Client: The site I'm interested in has a phenylalanine on one of its strands, next to a glycine and an alanine. It belongs to an IS200/IS605 family transposase from Acidobacteriota, possibly just one domain of the protein.

The target sequence is: MSESFTNLLYHIIFSTKDRRPLITSVYEPRLYEYIGGTIRGTGGIALSINGAEDHVHLLAKLRPDRALSDVLRDLKCNASGWMHDVFPEVRDFSWQRGYGAFTVSESHVEEVQRYLKFQKEHHSADFISGGIRSIPEG

My starting design, a 66-residue minibinder, is: SKEEEIKYLKKAIKALEKQLKEAKKQLKETDEKDEDQRFALEIFIDTFERWIKAFKKRLKEVEAEQ

Predicted starting complex, target first:
């Protein structure tokens, strides 16, 4: 129980307030790093963090002894505070209340990770012929 | 192998469709006044629909190569 063999794997989606496109390429890498570190600090593991300028897709394994809503409330609060502290020009950055969350079976997790990596590569560049078959393992 | 990829794709599609169905059910059950939760669920549904479409397209391509 003290390590990542739990069955509490989630695909989580949450958005900026009013879907404002605030997560630009200037902020995205630092924000995603912060989110990943925050999840690790709760004893979880962020397997994938993706998204657009107005929302985040988080695929994460979380400890079963904390309610998902509490983890996400804390994550959102910490991330917005951190954004305000580090990037004073985005003081109006805030998250929309609510989130989508769906458990992901263990047999599905590797397929989802590979698809998310594949989608990100194709989103930032033209499609590569062969699709999923060219995605590295892990 | 081709056969392993087909098996993987079919399994992934089935799992994604199950989760999509559950997300659509949650959206129907979500109060129309709860705009925040509806936003989150709609993004979730859009993501799963895109993934399912991509996986199905890939499956058809692999099956056609047989």
């Amino acid at each position: 129980m003290s390590e990542s063999f739990t069955n509490l794997l989630y695909h989580i989606i949450f958005s900026t307030k009013d879907r404002r496109p605030l997560i630009t390429s200037v902020y995205e890498p630092r924000l995603y790093e912060y989110i990943g570190g925050t999840i690790r600090g709760t004893g979880g593991i962020a397997l994938s963090i993706n998204g657009a300028e107005d929302h985040v897709h988080l695929l994460a394994k979380l400890r079963p002894d904390r309610a998902l809503s509490d983890v996400l409330r804390d994550l959102k609060c910490n991330a917005s505070g951190w954004m305000h502290d580090v990037f004073p020009e985005v003081r109006d950055f805030s998250w929309q209340r609510g989130y989508g969350a769906f458990t992901v079976s263990e047999s599905h997790v590797e397929e989802v990770q590979r698809y998310l990596k594949f989608q990100k590569e194709h989103h930032s560049a033209d499609f590569i012929s062969g699709g999923i078959r060219s995605i590295p393992e892990g | 192998s081709k056969e392993e990829e087909i098996k993987y794709l079919k399994k992934a599609i089935k799992a994604l469709e199950k989760q999509l169905k559950e997300a659509k059910k949650q959206l129907k059950e979500t109060d129309e006044k709860d705009e925040d939760q509806r936003f989150a669920l709609e993004i979730f549904i859009d993501t799963f629909e895109r993934w399912i479409k991509a996986f199905k397209k890939r499956l058809k391509e692999v099956e056609a190569e047989q």

Consultant: That is the target's Phe102. Your binder meets it with Gln19 and Glu22 from helix 1 and Phe44 from helix 2. Farther along helix 2, Trp51 and Phe55 lie against the target's helical Tyr115. All structures and binding effects here are computed estimates that only experiments could confirm.

Client: What is the predicted binding consequence of F39L, F44Y, R58E and E65Y together?

Consultant: Decline. This candidate has no reliable pose, so its contacts are unknown. The helix 2 mutations alter Phe39, which rests on target Arg19 and Gln96, and Phe44, which covers target His11, Ile13, Gly100 and Phe102. They also remove Glu65's salt bridge to target Arg133 and reverse Arg58's like charge nearby. The starting sequence remains the working design.

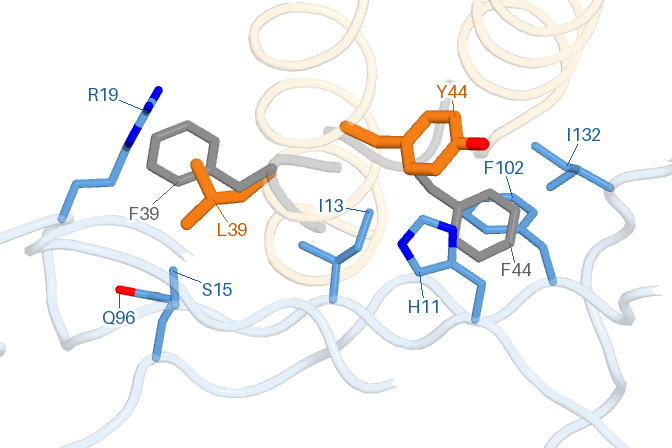
F44Y and F39L near target His11, Ile13, Arg19 and Phe102, with old side chains gray, new ones orange and target residues blue. Each close-up shows one of several predicted models, with close polar atoms joined by dashes; some don't hold up in repeat predictions, and the text doesn't count them.

Client: Is W51M with R58K likely to strengthen binding?

Consultant: No, probably neutral. Methionine keeps tryptophan's contacts with target Tyr115 and Gln119 but gives up His11 and Leu116. Lys58 has no lasting contact. The large ring seems dispensable, but neither mutation is kept.

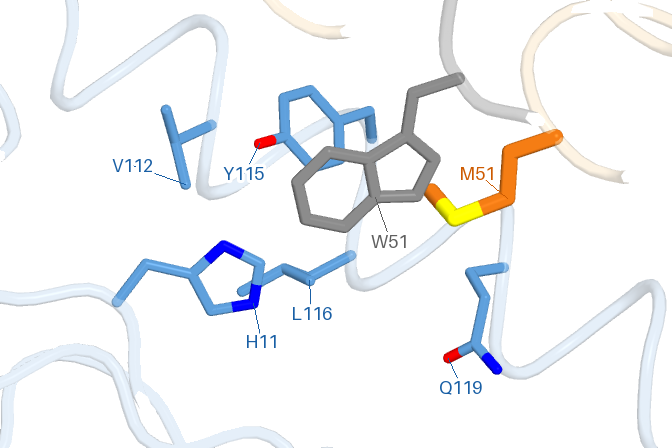
W51M beside target His11, Tyr115, Leu116 and Gln119.

Client: Would the binder be expected to bind better or worse after Y8H, K11S and W51M?

Consultant: Neither, it should be similar. On helix 1, His8 loses tyrosine's packing against target Glu111 and Arg114, while Ser11 gains a hydrogen bond to target His108. In the shifted pose, Met51 meets target His11, Val112 and Tyr115, and binder Phe48 leaves His11. Gains and losses may cancel, and the working design stands.

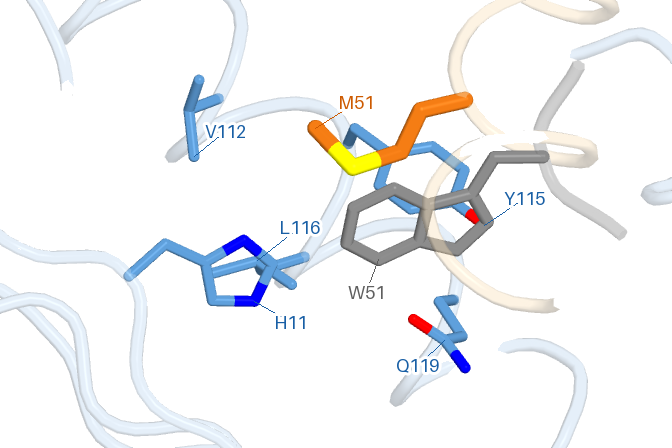
W51M with target His11, Val112 and Tyr115.

Client: Are A15S, E22Y, D36E and F39L together likely to harm binding?

Consultant: Yes, likely harmful, so we drop them. The model cannot place this candidate with confidence. Binder Ala15 only grazes the target, but Glu22 lies on its Phe102, Asp36 hydrogen-bonds to its Gln96, and Phe39 covers its Arg19. Any of those could be sensitive to a change in size.

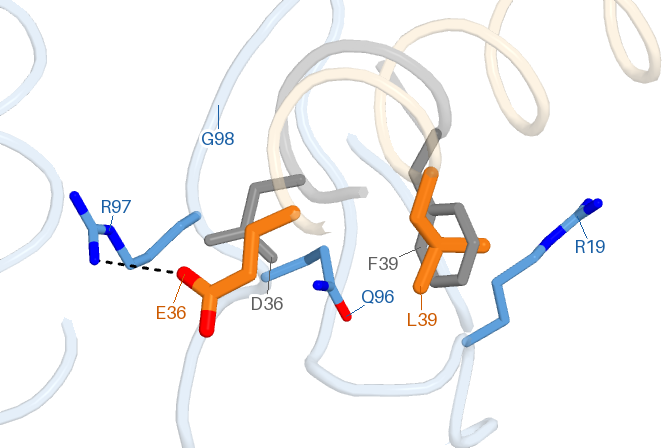
D36E and F39L near target Arg19, Gln96 and Arg97.

Client: Give me a verdict on the predicted effect of A40Y with R50L.

Consultant: Improvement. On helix 2, Ala40 touches just target Gly98 and Tyr99. Tyrosine extends to Ile13, Phe14, Ser15 and Gly100 and hydrogen-bonds to the backbone of Ser15 and Gln96 through Gly98. Binder Leu50 reaches target His123, where arginine had no steady partner. The added packing may outweigh what the pose shift costs, including the hydrogen bonds from binder Asp36 and Gln37. This becomes the working design.

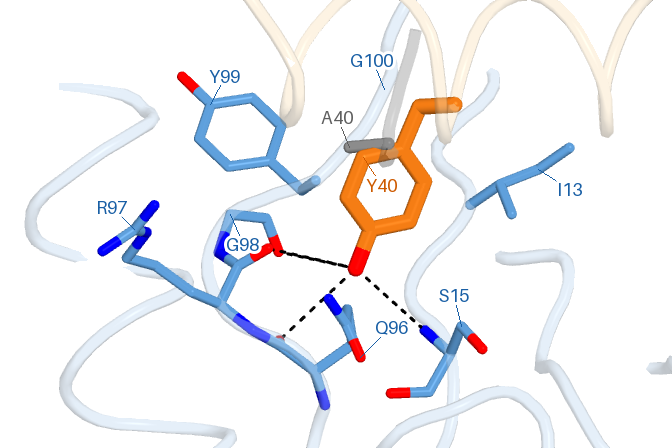
A40Y among target Ile13, Ser15, Gly98 and Tyr99.

Client: Is adding F48Y and E49F likely to strengthen binding?

Consultant: No, probably neutral. Binder Phe48 packs against target Phe102, whereas tyrosine only brushes it and His11. Position 49 finds no steady partner as either residue, so its new ring seems to add little. We keep neither.

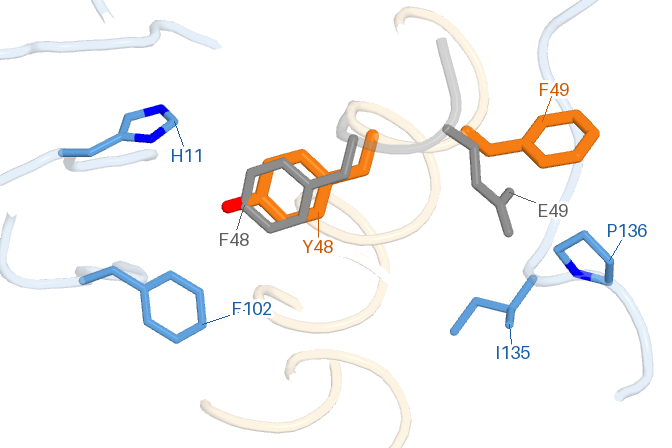
F48Y and E49F with target His11 and Phe102.

Client: Should it bind better or worse after F39W and E42V?

Consultant: Worse, by the prediction. Tryptophan keeps phenylalanine's contacts with target Ser15, Arg19 and Gln96 and adds Ile135. But valine cannot replace binder Glu42's salt bridge to target Arg133. That loss, or a bulky ring shifting the pose, could be responsible. The working design is unchanged.

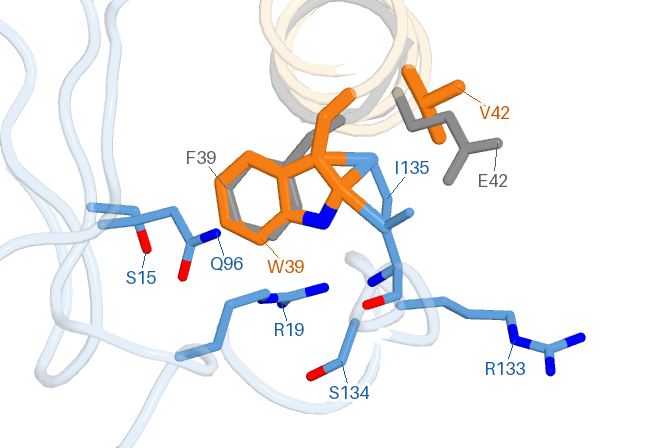
F39W and E42V near target Arg19, Arg133 and Ile135.

Client: Is A15V with F44L likely to be harmful to binding?

Consultant: Yes, likely harmful, and both are discarded. Binder Val15 gains packing on target His108. Leu44, though, holds only target Ile13 and Phe102, losing His11, Gly100 and Ala101. I infer that a flat ring covers these strands better than a branched side chain.

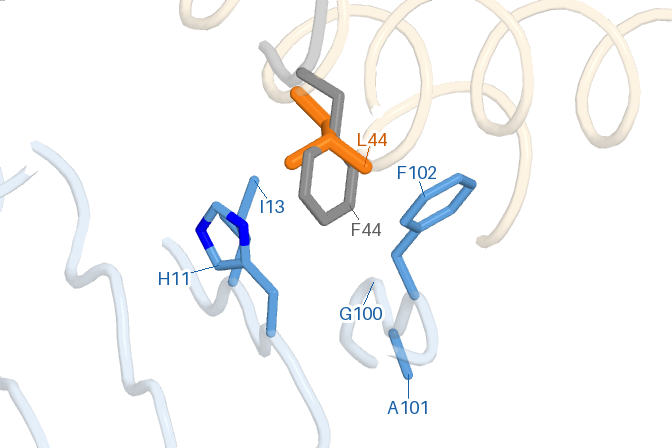
F44L over target His11, Ile13, Gly100 and Phe102.

Client: What do the predictions say of E42T, F44L, K53N and A54H?

Consultant: Decline, and a large one. No trustworthy pose emerges. This candidate removes both the Phe44 ring and the charge pairing with target Arg133, plausibly a double cost. Binder Lys53 and Ala54 have little or no contact, though their mutations could still matter. Nothing carries forward.

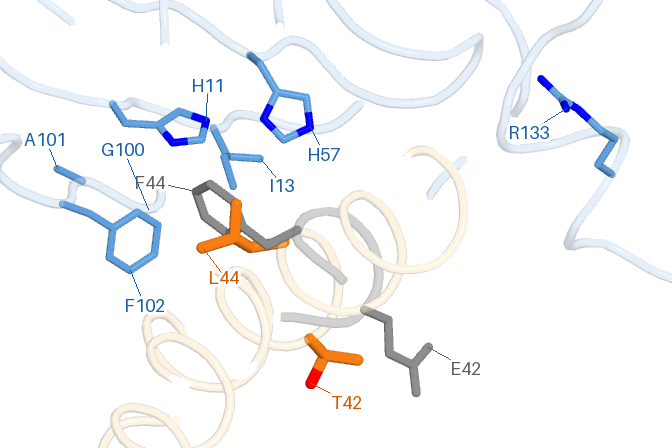
F44L and E42T near target Ile13, Phe102 and Arg133.

Client: Are Y40I, L50G and W51M together likely to strengthen binding?

Consultant: Yes, likely by a lot. Ile40 gives up tyrosine's hydrogen bonds but packs on target Ile13 and Tyr99. Gly50 loses target His123, and Met51 settles against target Val112, Tyr115 and Leu116. The pose shifts, shedding some loop contacts and engaging helix 1: Ala12 meets target His108, and Gln19 meets target Phe102 and hydrogen-bonds to the Thr103 backbone. Smaller side chains may let the whole binder seat better, though the credit can't be divided. This is the new working design.

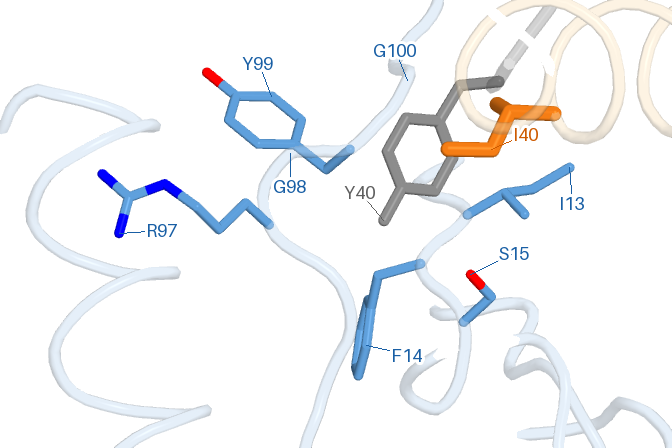
Y40I beside target Ile13, Gly98 and Tyr99.

Client: Would you expect better or worse binding after F48I and F55W?

Consultant: Much worse, apparently. Binder residue 48 loses its packing on target Phe102, and residue 55 moves from target Glu111 to Tyr115 and Phe118. Helix 1 picks up a salt bridge from Lys11 to target Glu111, but its Ala12 and Gln19 contacts vanish. Those may matter more than their replacements. We keep the working design.

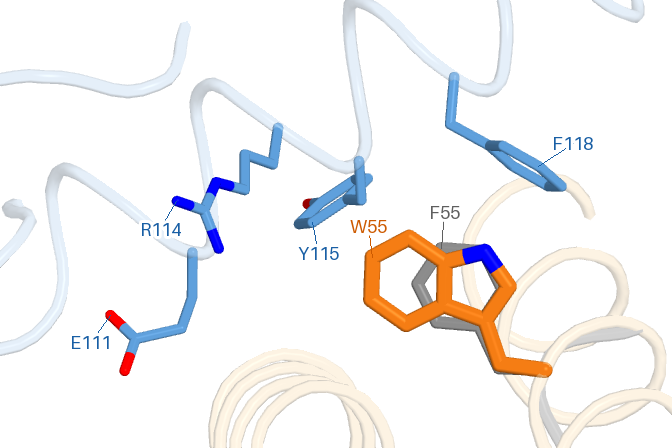
F55W near target Glu111, Tyr115 and Phe118, with the old binder laid onto the new pose.

Client: Is E22A with F39E likely to harm binding?

Consultant: Yes, likely very harmful, with no dependable pose. Alanine shortens a side chain lying on target Phe102. Glutamate replaces a ring packed against target Ser15, Arg19 and Ile132. An acid near arginine sounds attractive, but it supplies less nonpolar surface and is costly to bury. Neither mutation stays.

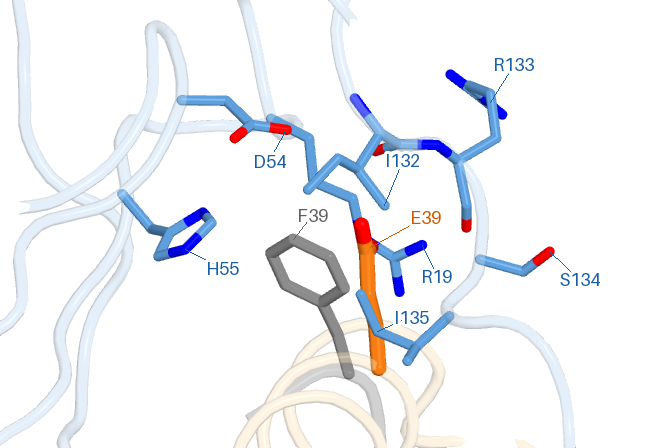
F39E near target Arg19, Asp54 and Ile132, with the variant laid onto the earlier design's pose.

Client: One word, then, for the predicted effect of Q19N with F39Y?

Consultant: Improvement. The shorter binder Asn19 preserves glutamine's contacts with target Phe102 and the Thr103 backbone. Tyr39 leaves target Ser15, stays on Arg19 and Ile132, and gains a hydrogen bond to Asp54. A ring whose hydroxyl finds a partner is a plausible explanation, although the mutations come as a pair. Both join the working design.

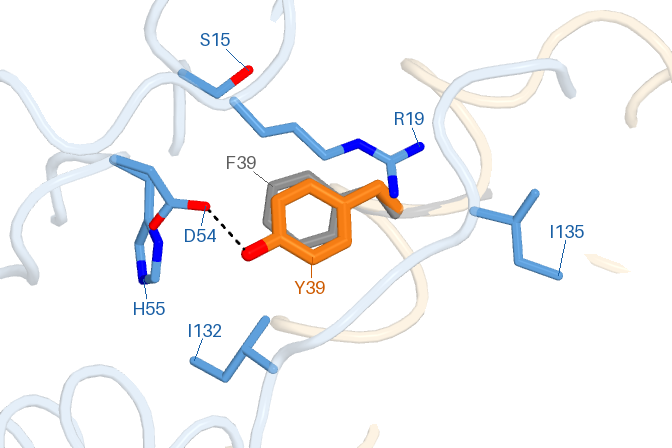
F39Y with target Arg19, Asp54 and Ile132.

Client: Is Q37L with G50V likely to strengthen binding?

Consultant: No, it probably weakens it. Leu37 loses glutamine's faint contact with target Tyr99. Val50 packs on target Tyr115, but the pose shifts: binder Thr47 and Ala54 leave that ring, and Thr47 loses its hydrogen bond to target Gln119. In this arrangement, valine may crowd out its neighbors. The candidate is set aside.

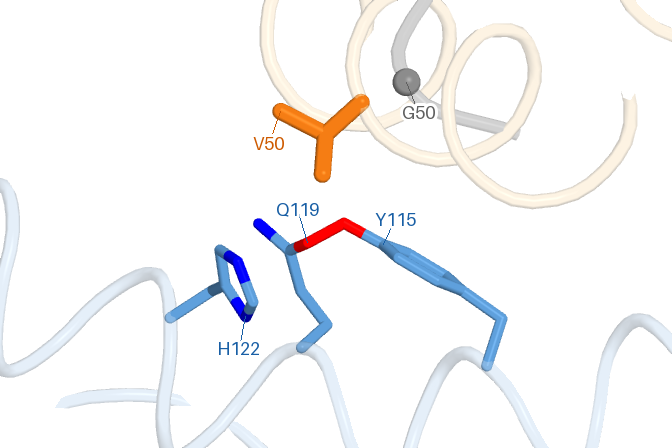
G50V beside target Tyr115 and Gln119.

Client: Is binding predicted to be better or worse after E35R, L41I and F44H?

Consultant: Worse, apparently, so none is kept. His44 gains a hydrogen bond to the target's Gly100 backbone but loses Ile12 and Ala101, suggesting that a smaller, polar ring suits this patch less well. Arg35 also loses glutamate's backbone hydrogen bond to target Arg19, and Ile41 loses leucine's light touch on target Phe102.

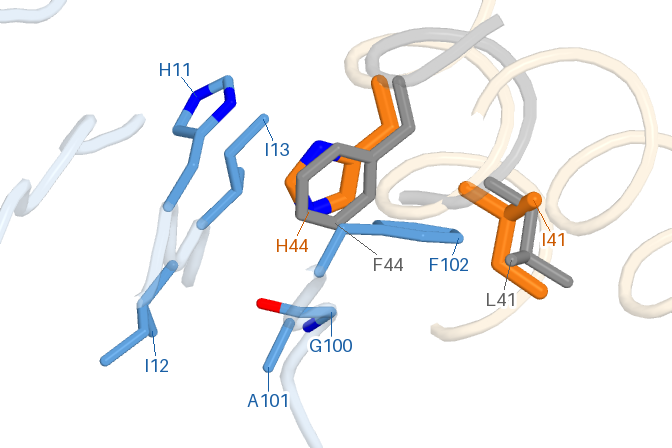
F44H and L41I near target Ile12, Gly100, Ala101 and Phe102.

Client: Are I40S, F44Y, F48Y and F55I together likely to harm binding?

Consultant: Yes, likely very harmful. Ser40 only skims target Ile13 and Tyr99, and Ile55 scarcely reaches target Glu111. Tyr44 loses target Ile12, Gly100 and Ala101, while Tyr48 trades target Phe102 for a hydrogen bond to His11. Binder Ala12, Asn19 and Met51 also lose packing as the pose shifts. New hydrogen bonds seem poor payment for so much nonpolar contact. The working design holds.

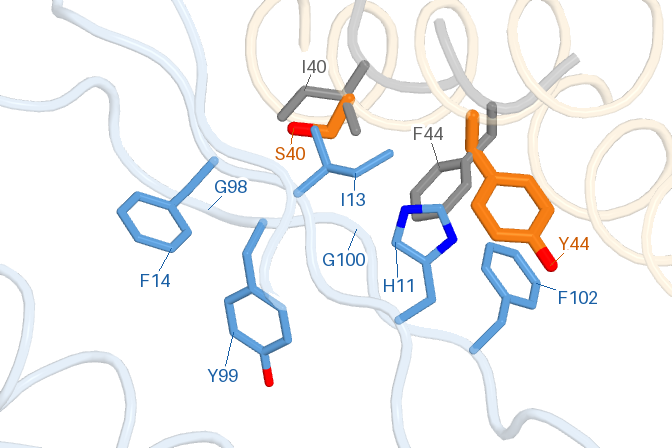
F44Y and I40S near target Ile13, Tyr99, Gly100 and Phe102.

Client: What is predicted for Y8H, K11S, A12V and R58K?

Consultant: Improvement. His8 hydrogen-bonds to and packs on target Glu111, where tyrosine merely grazed Ser107. Ser11 gains a hydrogen bond to target His108, and Val12 extends alanine's packing from His108 to Glu111. Lys58 stays unengaged, and binder Thr47 loses target Tyr115 and Gln119. Y8H, K11S and R58K all appear in earlier neutral candidates, so the gain may depend on Val12 or the reseated helix 1. All are kept.

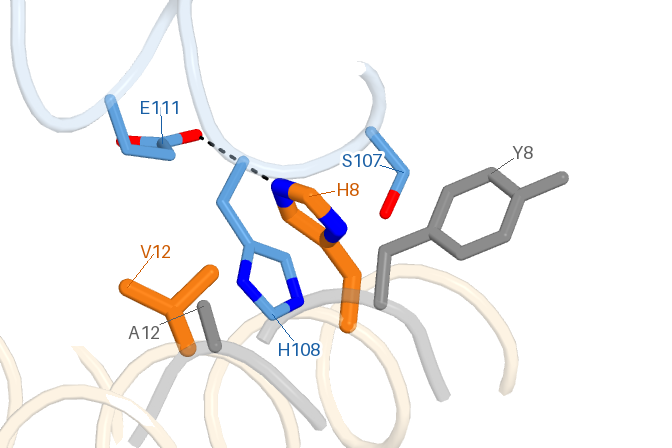
Y8H and A12V against target Ser107, His108 and Glu111.

Client: Which design is best overall?

Consultant: That last candidate, which has a confident modelled interface and is predicted to bind far better than the start. It carries Y8H, K11S, A12V, Q19N, F39Y, A40I, R50G, W51M and R58K.

Its sequence is: SKEEEIKHLKSVIKALEKNLKEAKKQLKETDEKDEDQRYILEIFIDTFEGMIKAFKKKLKEVEAEQ

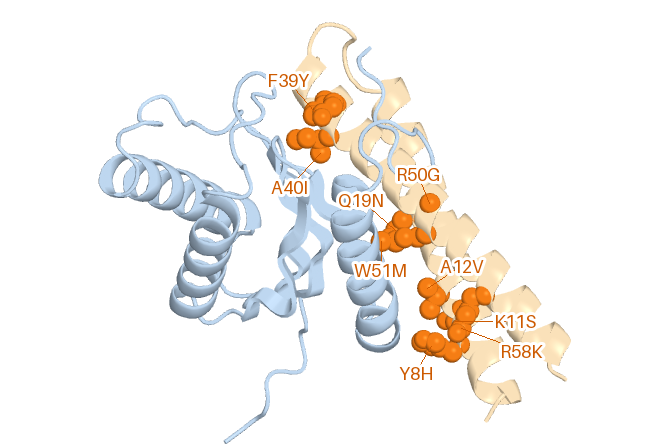
The final complex, with the target pale blue, the binder pale orange and side chains that differ from the start as orange spheres.

Client: So what does this target want from a binder?

Consultant: The predictions favor nonpolar coverage of its strands: binder Phe44 across His11 to Ile13 and Gly100 to Phe102, Ile40 on Ile13 and Tyr99, and Phe48, Asn19 and Glu22 around Phe102. Along the target's helix they favor flexible Met51 against Val112, Tyr115 and Leu116, with tiny Gly50 alongside and Phe55 on Glu111. At the edges they favor polar groups with partners: Tyr39 for target Asp54, Asn19 for the Thr103 backbone, and His8 and Ser11, beside a compact Val12, for Glu111 and His108.

They argue against replacing Phe44, putting leucine, tryptophan or glutamate at 39, serine at 40 or valine at 50, and swapping out Phe48 and Phe55 together. Since every candidate combines mutations, each preference is an inference. Above all, they discourage buying one new contact at the cost of how both binder helices sit.